# Mutating an antibody Fv against an E. coli PapB/FocB regulator

The binder covers a patch made of an exposed loop near the target's N-terminus and a helix-loop-helix stretch rich in charged side chains. The target is a PapB/FocB family transcriptional regulator of fimbrial expression from Escherichia coli.

Target sequence: MLLRNGMGLLSKDRYTSPGSMSIEHFRCLVEISSINSQKTIMAMEDYFVHGKTRKEACERNNVAQSYFSISVKSLLR

Starting Fv: VH: EVKLEESGGGLVQPGGSMKLSCAASGFTFSLLYMDWVRQSPEKGLEWVAEIGPQIYNGAIHYAESVKGRFTVSRDDSKSSVYLQMNSLRAEDTGIYYCSGIAMQYWGQGTLVTVSA VL: QVVLTQSPGIMSASPGEKVTITCSASSSVDDLYWFQQKPGTSPKLWIYSTDDLASGVPARFRGSGSGTSYSLTISRMEAEDAATYYCQQSSISSTTFGGGTKLEIK

Co-folded model of the target and the binder:
């Protein structure tokens, strides 16, 4: 778990850009999260692992961008 | 590090065909969406096509200006993306880039000139 | 199809000047990207998600905006900032770029 990158700094961590994670890292974060929505998990994977923009990832998976943003905050807490 | 290198450009007559290749090296190519983008002095940057990971049904989309004439494909075993261009027109002239990871990585481009 | 209109098309700035480049969208986009390109090179991702600087981009750059109105600002122009800047948006099967703003050093 990379708590120092996401929690030890008040500025944003470096895992906020598209395509910024390996699939293994993403799956670990999902496993320790409270996120259960498969659509949201798939949208976040499209963004973090497969390198789509936030808008495209949400459109493709039928997730509201506002809910995506909330879920990303929960994933990276 | 992801590296992208395009090849296959050159001079072609209107109505002709050409196939571009993009070789990638880096992490897990098979999990990435890949794009073709072209650039000309008249139109600037213009998105051409995208192709998604095969494990997510390999979603393919085209710009309206090239639909029906261009075909994008990928070969994950060679970490490569291809653009087959048919029925070429003068307005298809430009530098063709492959790009990935929300266009964070770009190749150096290959020049396509469509001229009589 | 979302049309992005950049303004100005060309501008010059002296070292130390504040520079603002704008990008107007024909409909709301909420997720705007900026690219920098120097002659003879490929575009480089410069600002993603409207206001986040790409890795290695100097802190003098800032992105801002919402809805249909976006800007890239350089707080103090430096010679190395001379380049063409493009805005970009993406939606399903539709990615569009602005026409570019060529920024020159005086």
């Amino acid at each position: 778990m990379l708590l120092r990158n996401g929690m030890g700094l008040l500025s944003k961590d470096r895992y906020t850009s598209p395509g910024s994670m390996s699939i293994e890292h993403f799956r670990c974060l999902v496993e320790i999260s409270s996120i259960n929505s498969q659509k949201t998990i798939m949208a976040m994977e499209d963004y973090f692992v497969h390198g789509k923009t936030r808008k495209e990832a949400c459109e493709r998976n039928n997730v509201a961008q506002s809910y995506f943003s909330i879920s990303v905050k929960s994933l990276l807490r | 590090e992801v590296k992208l290198e395009e090849s296959g450009g050159g001079l072609v007559q209107p109505g002709g065909s050409m196939k571009l290749s993009c070789a990638a090296s880096g992490f897990t190519f098979s999990l990435l969406y890949m794009d073709w983008v072209r650039q000309s002095p008249e139109k600037g940057l213009e998105w051409v096509a995208e192709i998604g990971p095969q494990i997510y049904n390999g979603a393919i989309h085209y710009a309206e200006s090239v639909k029906g004439r261009f075909t994008v494909s990928r070969d994950d075993s060679k970490s490569s993306v291809y653009l087959q261009m048919n029925s070429l027109r003068a307005e298809d002239t430009g530098i063709y880039y492959c790009s990935g990871i929300a266009m964070q990585y770009w190749g150096q481009g290959t020049l396509v000139t469509v001229s009589a | 199809q979302v049309v992005l209109t950049q303004s100005p098309g060309i501008m010059s700035a002296s070292p130390g000047e504040k520079v603002t480049i704008t990008c107007s969208a024909s409909s709301s986009v909420d997720d705007l990207y900026w690219f920098q390109q120097k002659p003879g090179t490929s575009p480089k991702l410069w600002i993603y998600s409207t206001d986040d600087l790409a890795s290695g981009v100097p802190a003098r750059f800032r992105g801002s905006g919402s809805g249909t109105s976006y800007s890239l600002t350089i707080s103090r122009m430096e010679a190395e900032d001379a380049a063409t800047y493009y805005c970009q948006q993406s939606s399903i099967s539709s990615t569009t770029f602005g026409g570019g703003t060529k920024l020159e050093i005086k």

Every structure here is computed, and so is every verdict on whether binding improves, declines or holds; nothing is measured. Binder residues are marked HC (heavy chain) or LC (light chain), and unmarked residues belong to the target. Numbering runs sequentially along each chain, rather than by an antibody scheme. Each variant is built on and compared with the parent, the best design so far.

## LC S91L

Does LC S91L weaken or strengthen the predicted grip on the target?

Result: It weakens it. LC Ser91, in CDR-L3, only grazes Lys55, Glu56 and Glu59. The variant cannot be placed reliably on the target, so its contacts are unknown, but a greasy leucine may be a poor neighbor for these charged residues.

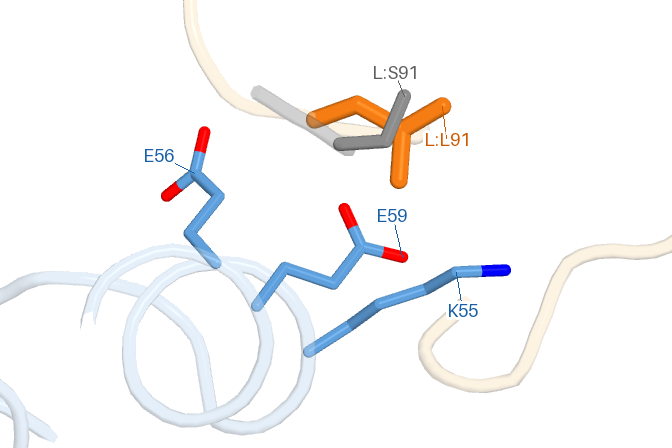
LC S91L beside Lys55, Glu56 and Glu59, with the old side chain gray, the new one orange and target residues blue. Dashes in these pictures mark polar contacts in a single prediction; the text goes by what most predictions agree on, which may be fewer bonds.

## LC V29Y and LC Y48M

Is predicted binding lost with LC V29Y and LC Y48M?

Result: Yes, it declines. LC Val29 in CDR-L1 brushes Lys55, while the framework residue LC Tyr48 hydrogen-bonds to Thr16 and lies against Thr16, Ser17 and Pro18. Methionine has neither the ring nor the hydroxyl for that job. However, the variant has no dependable pose, and either mutation could be responsible.

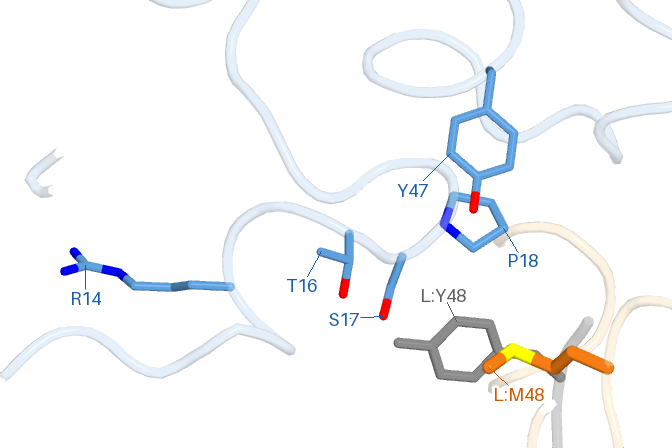
LC Y48M with Arg14, Thr16, Ser17, Pro18 and Tyr47.

## LC S90L

How does LC S90L change modelled affinity?

Result: It probably lowers it. LC Ser90 in CDR-L3 rests against Glu56. With leucine the binding mode becomes uncertain, perhaps because a larger, nonpolar group crowds the glutamate.

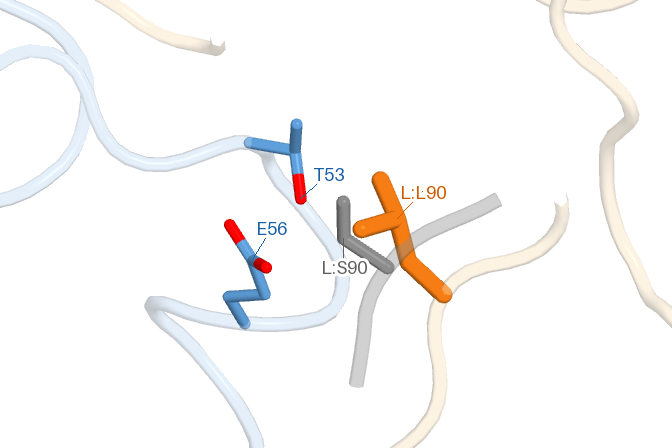
LC S90L with Thr53 and Glu56.

## HC Y33L

What happens to predicted affinity with HC Y33L?

Result: It falls. HC Tyr33 in CDR-H1 makes a backbone-to-backbone hydrogen bond with His50, packs against His50 and Lys52, and hydrogen-bonds to Arg60. No convincing complex emerges with leucine, which could keep the backbone bond in principle but lacks the flat ring and polar tip.

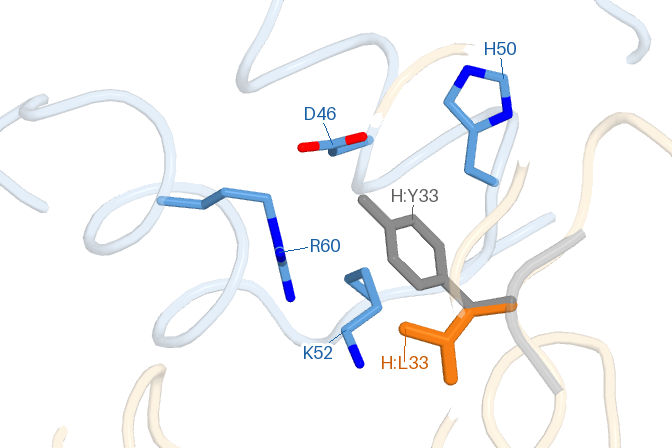
HC Y33L, laid onto the parent's pose, with Asp46, His50, Lys52 and Arg60.

## HC E50L and HC I101N

Is predicted binding gained or reduced with HC E50L and HC I101N?

Result: Reduced. HC Glu50 in CDR-H2 forms a salt bridge with Lys52, though it also sits near the like-charged Glu56. HC Ile101 in CDR-H3 leans on Gly19. The variant's placement is unresolved. Losing the salt bridge is a plausible cost, but it cannot be separated from the asparagine's effect.

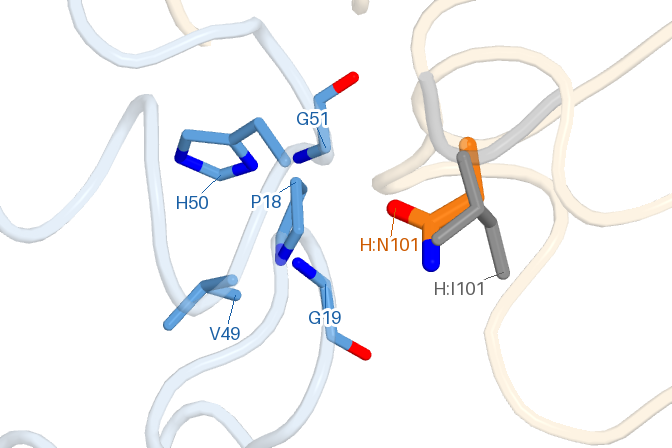
HC I101N, laid onto the parent's pose, with Pro18, Gly19, Val49, His50 and Gly51.

## LC S91Y

Is the modelled grip weaker or stronger with LC S91Y?

Result: Weaker. Replacing the serine that skims Lys55, Glu56 and Glu59 again leaves no trustworthy pose. Tyrosine keeps a hydroxyl yet loses ground as leucine does, which suggests that size is the shared problem.

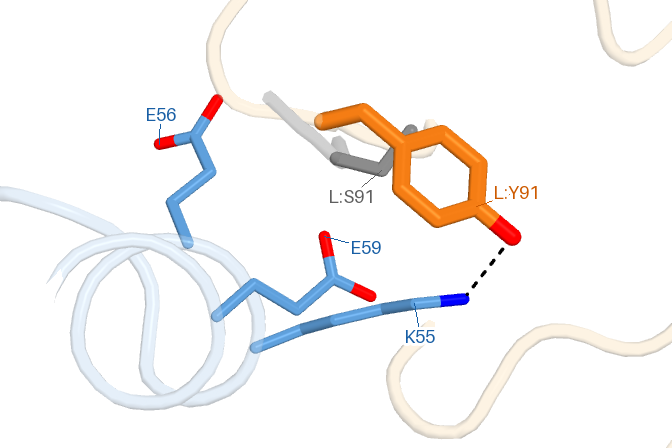
LC S91Y with Lys55, Glu56 and Glu59.

## LC S49T

Does LC S49T cost any predicted binding?

Result: Yes, binding declines. LC Ser49 in CDR-L2 makes only glancing contact with Tyr47, and the threonine variant cannot be positioned with confidence. So light a contact does not explain the loss.

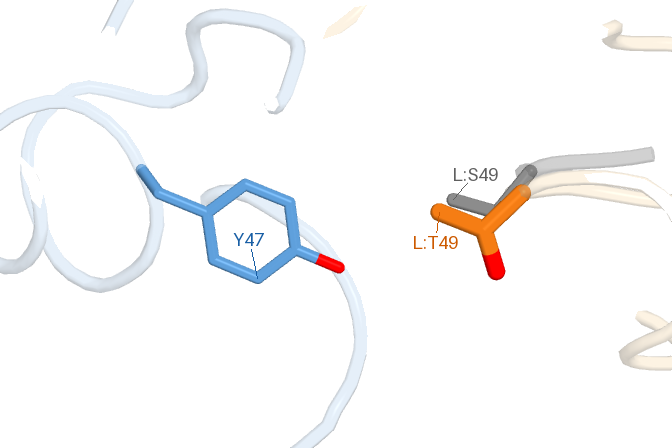
LC S49T with Tyr47.

## LC S49N

How does LC S49N affect expected affinity?

Result: It probably leaves it unchanged. Asparagine turns the glancing contact with Tyr47 into a hydrogen bond, and LC Asp31 gains a salt bridge with Arg54. Meanwhile, backbone-mediated hydrogen bonds disappear between LC Asp30 and Arg54, and between LC Asp31 and both Arg54 and Lys55. Gains and losses seem to cancel, and the parent keeps its serine. Since the larger asparagine is tolerated, threonine's trouble may be its branching near the backbone.

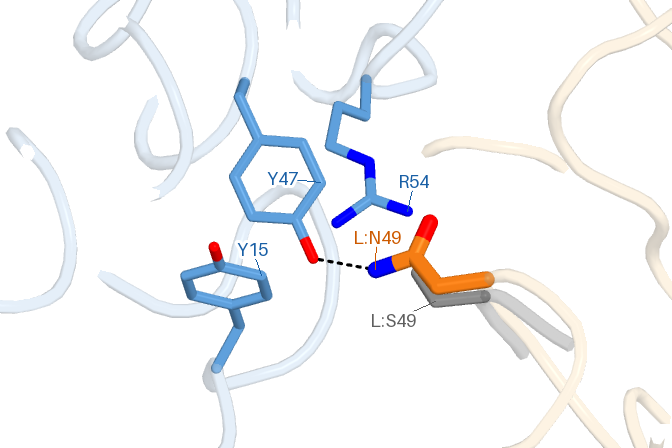
LC S49N with Tyr15, Tyr47 and Arg54.

## HC L32R and HC Y56H

What change in predicted affinity follows HC L32R and HC Y56H?

Result: It rises sharply, and this variant becomes the parent. In CDR-H1, HC Leu32 simply packs on His50. Arginine keeps that contact and adds hydrogen bonds to the backbones of Gly19 and Val49, tying together both parts of the patch. In CDR-H2, HC His56 stacks up against His50 and hydrogen-bonds to it, as the tyrosine does.

Elsewhere, LC Asp31 gains packing on Arg54, while HC Leu31 no longer packs on His50, nor LC Ser90 on Glu56. Arginine's long reach and hydrogen-bond donors offer an attractive explanation, but neither mutation is tested alone.

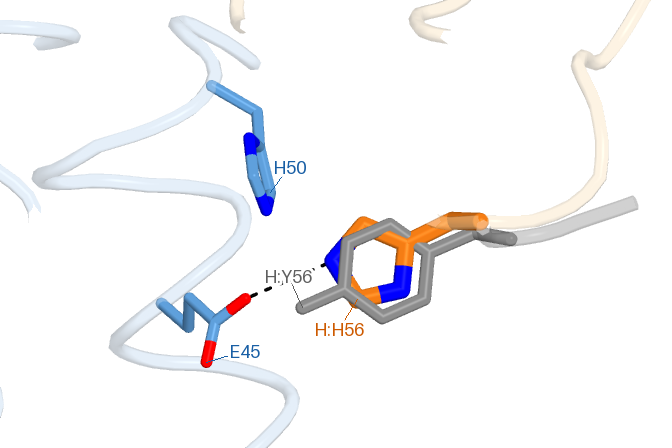
HC Y56H with Glu45 and His50.

## HC Y33F and HC Q104K

Do HC Y33F and HC Q104K add to or reduce modelled binding?

Result: They reduce it greatly, and the binder shifts on the target. Phenylalanine retains the backbone bond to His50 and the packing on His50 and Lys52, but loses the contact with Arg60. In CDR-H3, HC Gln104 hydrogen-bonds to the Pro18 backbone, whereas lysine merely brushes Ser17. Both losses may contribute.

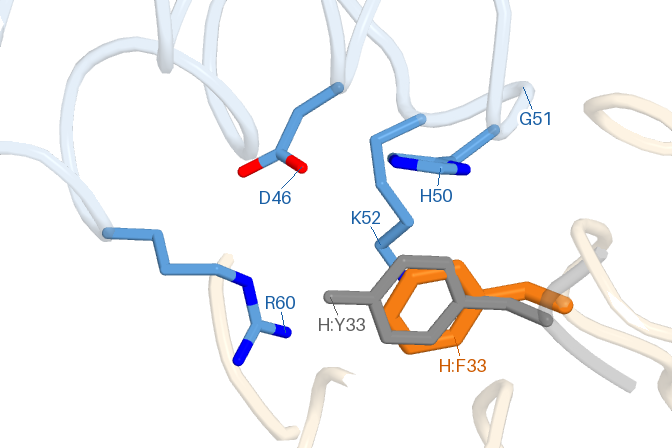
HC Y33F with Asp46, His50, Gly51, Lys52 and Arg60.

## HC I101T

Does HC I101T loosen or tighten the predicted grip?

Result: It tightens it, and the mutation is carried forward. Threonine sits against Gly19 as isoleucine does. In addition, HC Arg32 now packs on Gly19, and LC Ser91 hydrogen-bonds to Lys55. The smaller, still branched side chain may leave the arginine room to settle.

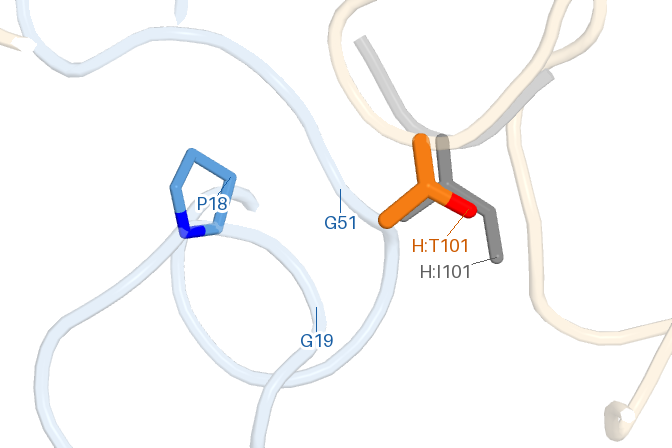
HC I101T with Pro18, Gly19 and Gly51.

## LC D52E

Is computed binding lost with LC D52E?

Result: No, it is gained, and the variant becomes the parent. Neither aspartate nor glutamate at this CDR-L2 position touches the target consistently, so the contacts leave the gain unexplained.

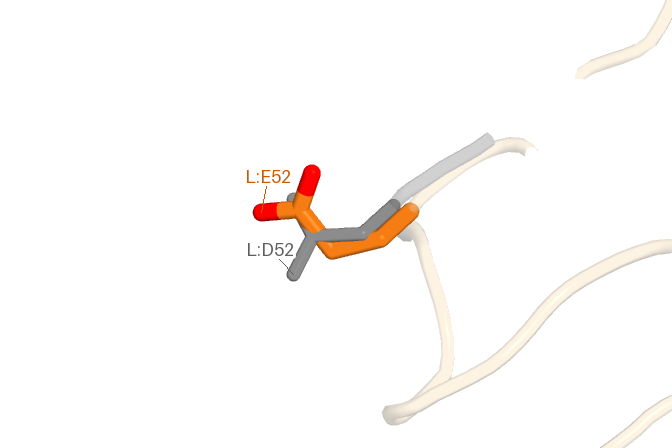
LC D52E, with no target residue close enough to be drawn.

## HC Q104K

How does HC Q104K alone change predicted affinity?

Result: It probably lowers it. This time lysine keeps the hydrogen bond to the Pro18 backbone and adds one to Ser17, so the contacts do not account for the decline. Both variants carrying this lysine fare worse, hinting that a neutral amide suits the spot better than a positive charge.

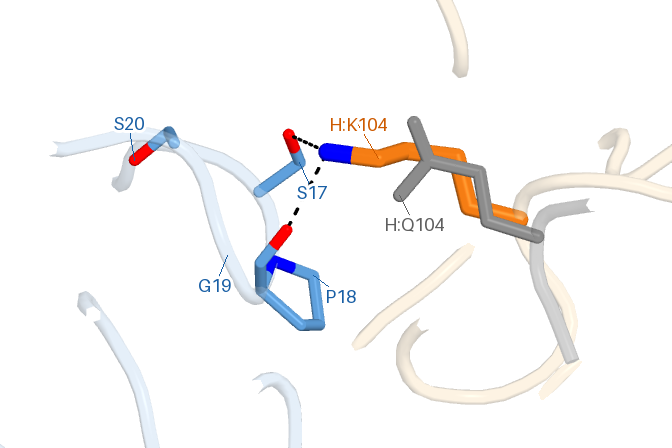
HC Q104K with Ser17, Pro18, Gly19 and Ser20.

## HC I55V

What does HC I55V do to predicted affinity?

Result: It holds steady, and the parent is retained. Both side chains only skim His50 from CDR-H2, so the trimmed methyl group probably contributes little.

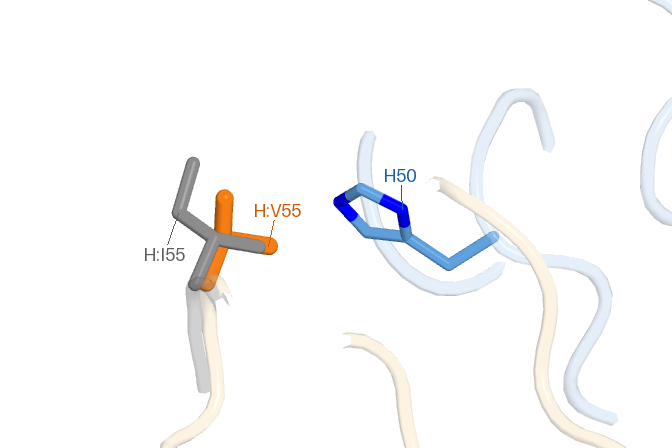
HC I55V with His50.

## HC I55E and LC Y48G

Is expected binding gained or reduced with HC I55E and LC Y48G?

Result: Much reduced. HC Glu55 brings a negative charge close to Glu45, and LC Gly48 gives up all the tyrosine's contacts with Thr16, Ser17 and Pro18. CDR-L1 also changes its hold. LC Asp30 trades its backbone bond with Arg54 for a hydrogen bond to Gln65, while LC Val29 loses its packing on Lys55 and backbone bond to Gln65. Repulsion and lost packing are both plausible causes.

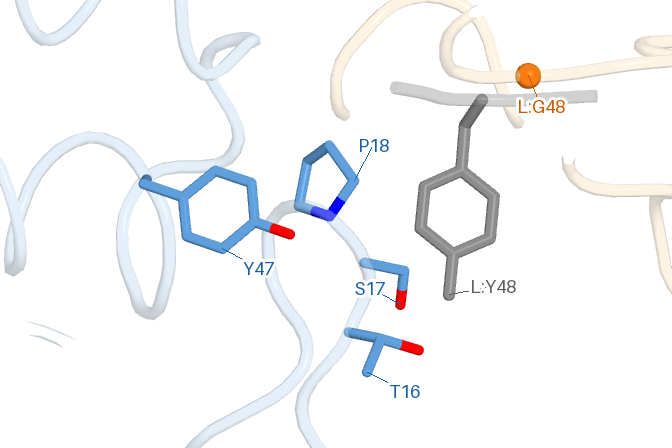
LC Y48G with Thr16, Ser17, Pro18 and Tyr47.

## LC T50V

Does LC T50V weaken or strengthen the modelled grip?

Result: Neither, it is essentially unchanged, and the parent stays. LC Thr50 in CDR-L2 has no lasting target contact, and the similarly shaped valine just grazes Arg54. The hydroxyl appears dispensable.

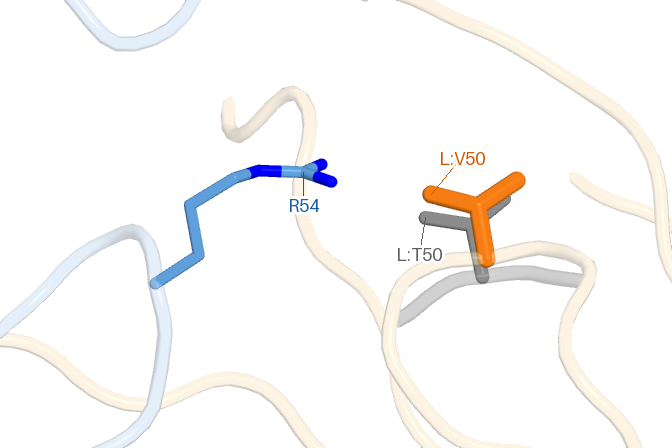
LC T50V with Arg54.

## The final design

The best design carries HC L32R, HC Y56H, HC I101T and LC D52E. It is predicted to bind far better than the starting Fv, with a confidently modelled interface.

Final Fv: VH: EVKLEESGGGLVQPGGSMKLSCAASGFTFSLRYMDWVRQSPEKGLEWVAEIGPQIHNGAIHYAESVKGRFTVSRDDSKSSVYLQMNSLRAEDTGIYYCSGTAMQYWGQGTLVTVSA VL: QVVLTQSPGIMSASPGEKVTITCSASSSVDDLYWFQQKPGTSPKLWIYSTDELASGVPARFRGSGSGTSYSLTISRMEAEDAATYYCQQSSISSTTFGGGTKLEIK

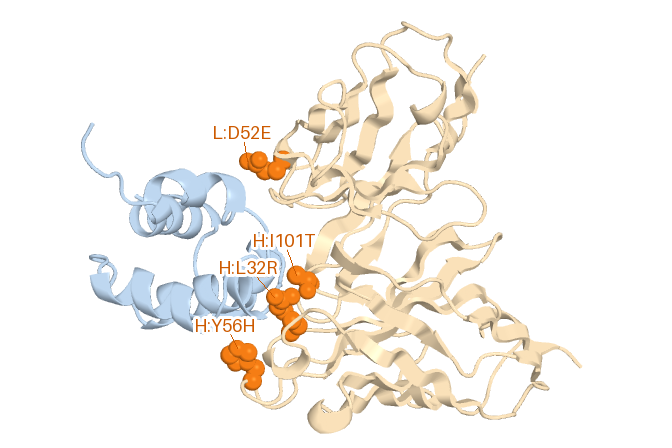
The whole final complex, with the target pale blue, the binder pale orange and side chains that differ from the start as orange spheres.

## What this target wants from a binder

The predictions favor a heavy chain gathered around His50. HC Arg32 touches it while bonding to the Gly19 and Val49 backbones. HC Tyr33 and HC His56 set rings against it and, in the final model, hydrogen-bond to Asp46. Backbone bonds from HC Leu31 and HC Tyr33 to His50, and from HC Ala102 to Gly51, complete the hold.

On the loop from Thr16 to Gly19, the models favor an aromatic ring with a hydroxyl at LC Tyr48, a neutral amide at HC Gln104 and a compact HC Thr101. On the charged stretch, they pair acids with bases: HC Glu50 with Lys52 and Arg60, and LC Asp31 with Arg54. Polar LC Gln89, LC Ser90 and LC Ser91 engage Lys55, and LC Ile92 lies against Glu59 and Arg60. Glutamate is preferred to aspartate at LC 52, for no visible reason.

The predictions argue against bulky replacements for LC Ser90 and LC Ser91, threonine at LC 49, leucine at HC 33 and lysine at HC 104. On the weaker evidence of paired mutations, they also discourage removing LC Tyr48, HC Glu50 or the HC Tyr33 hydroxyl, or placing an acid near Glu45.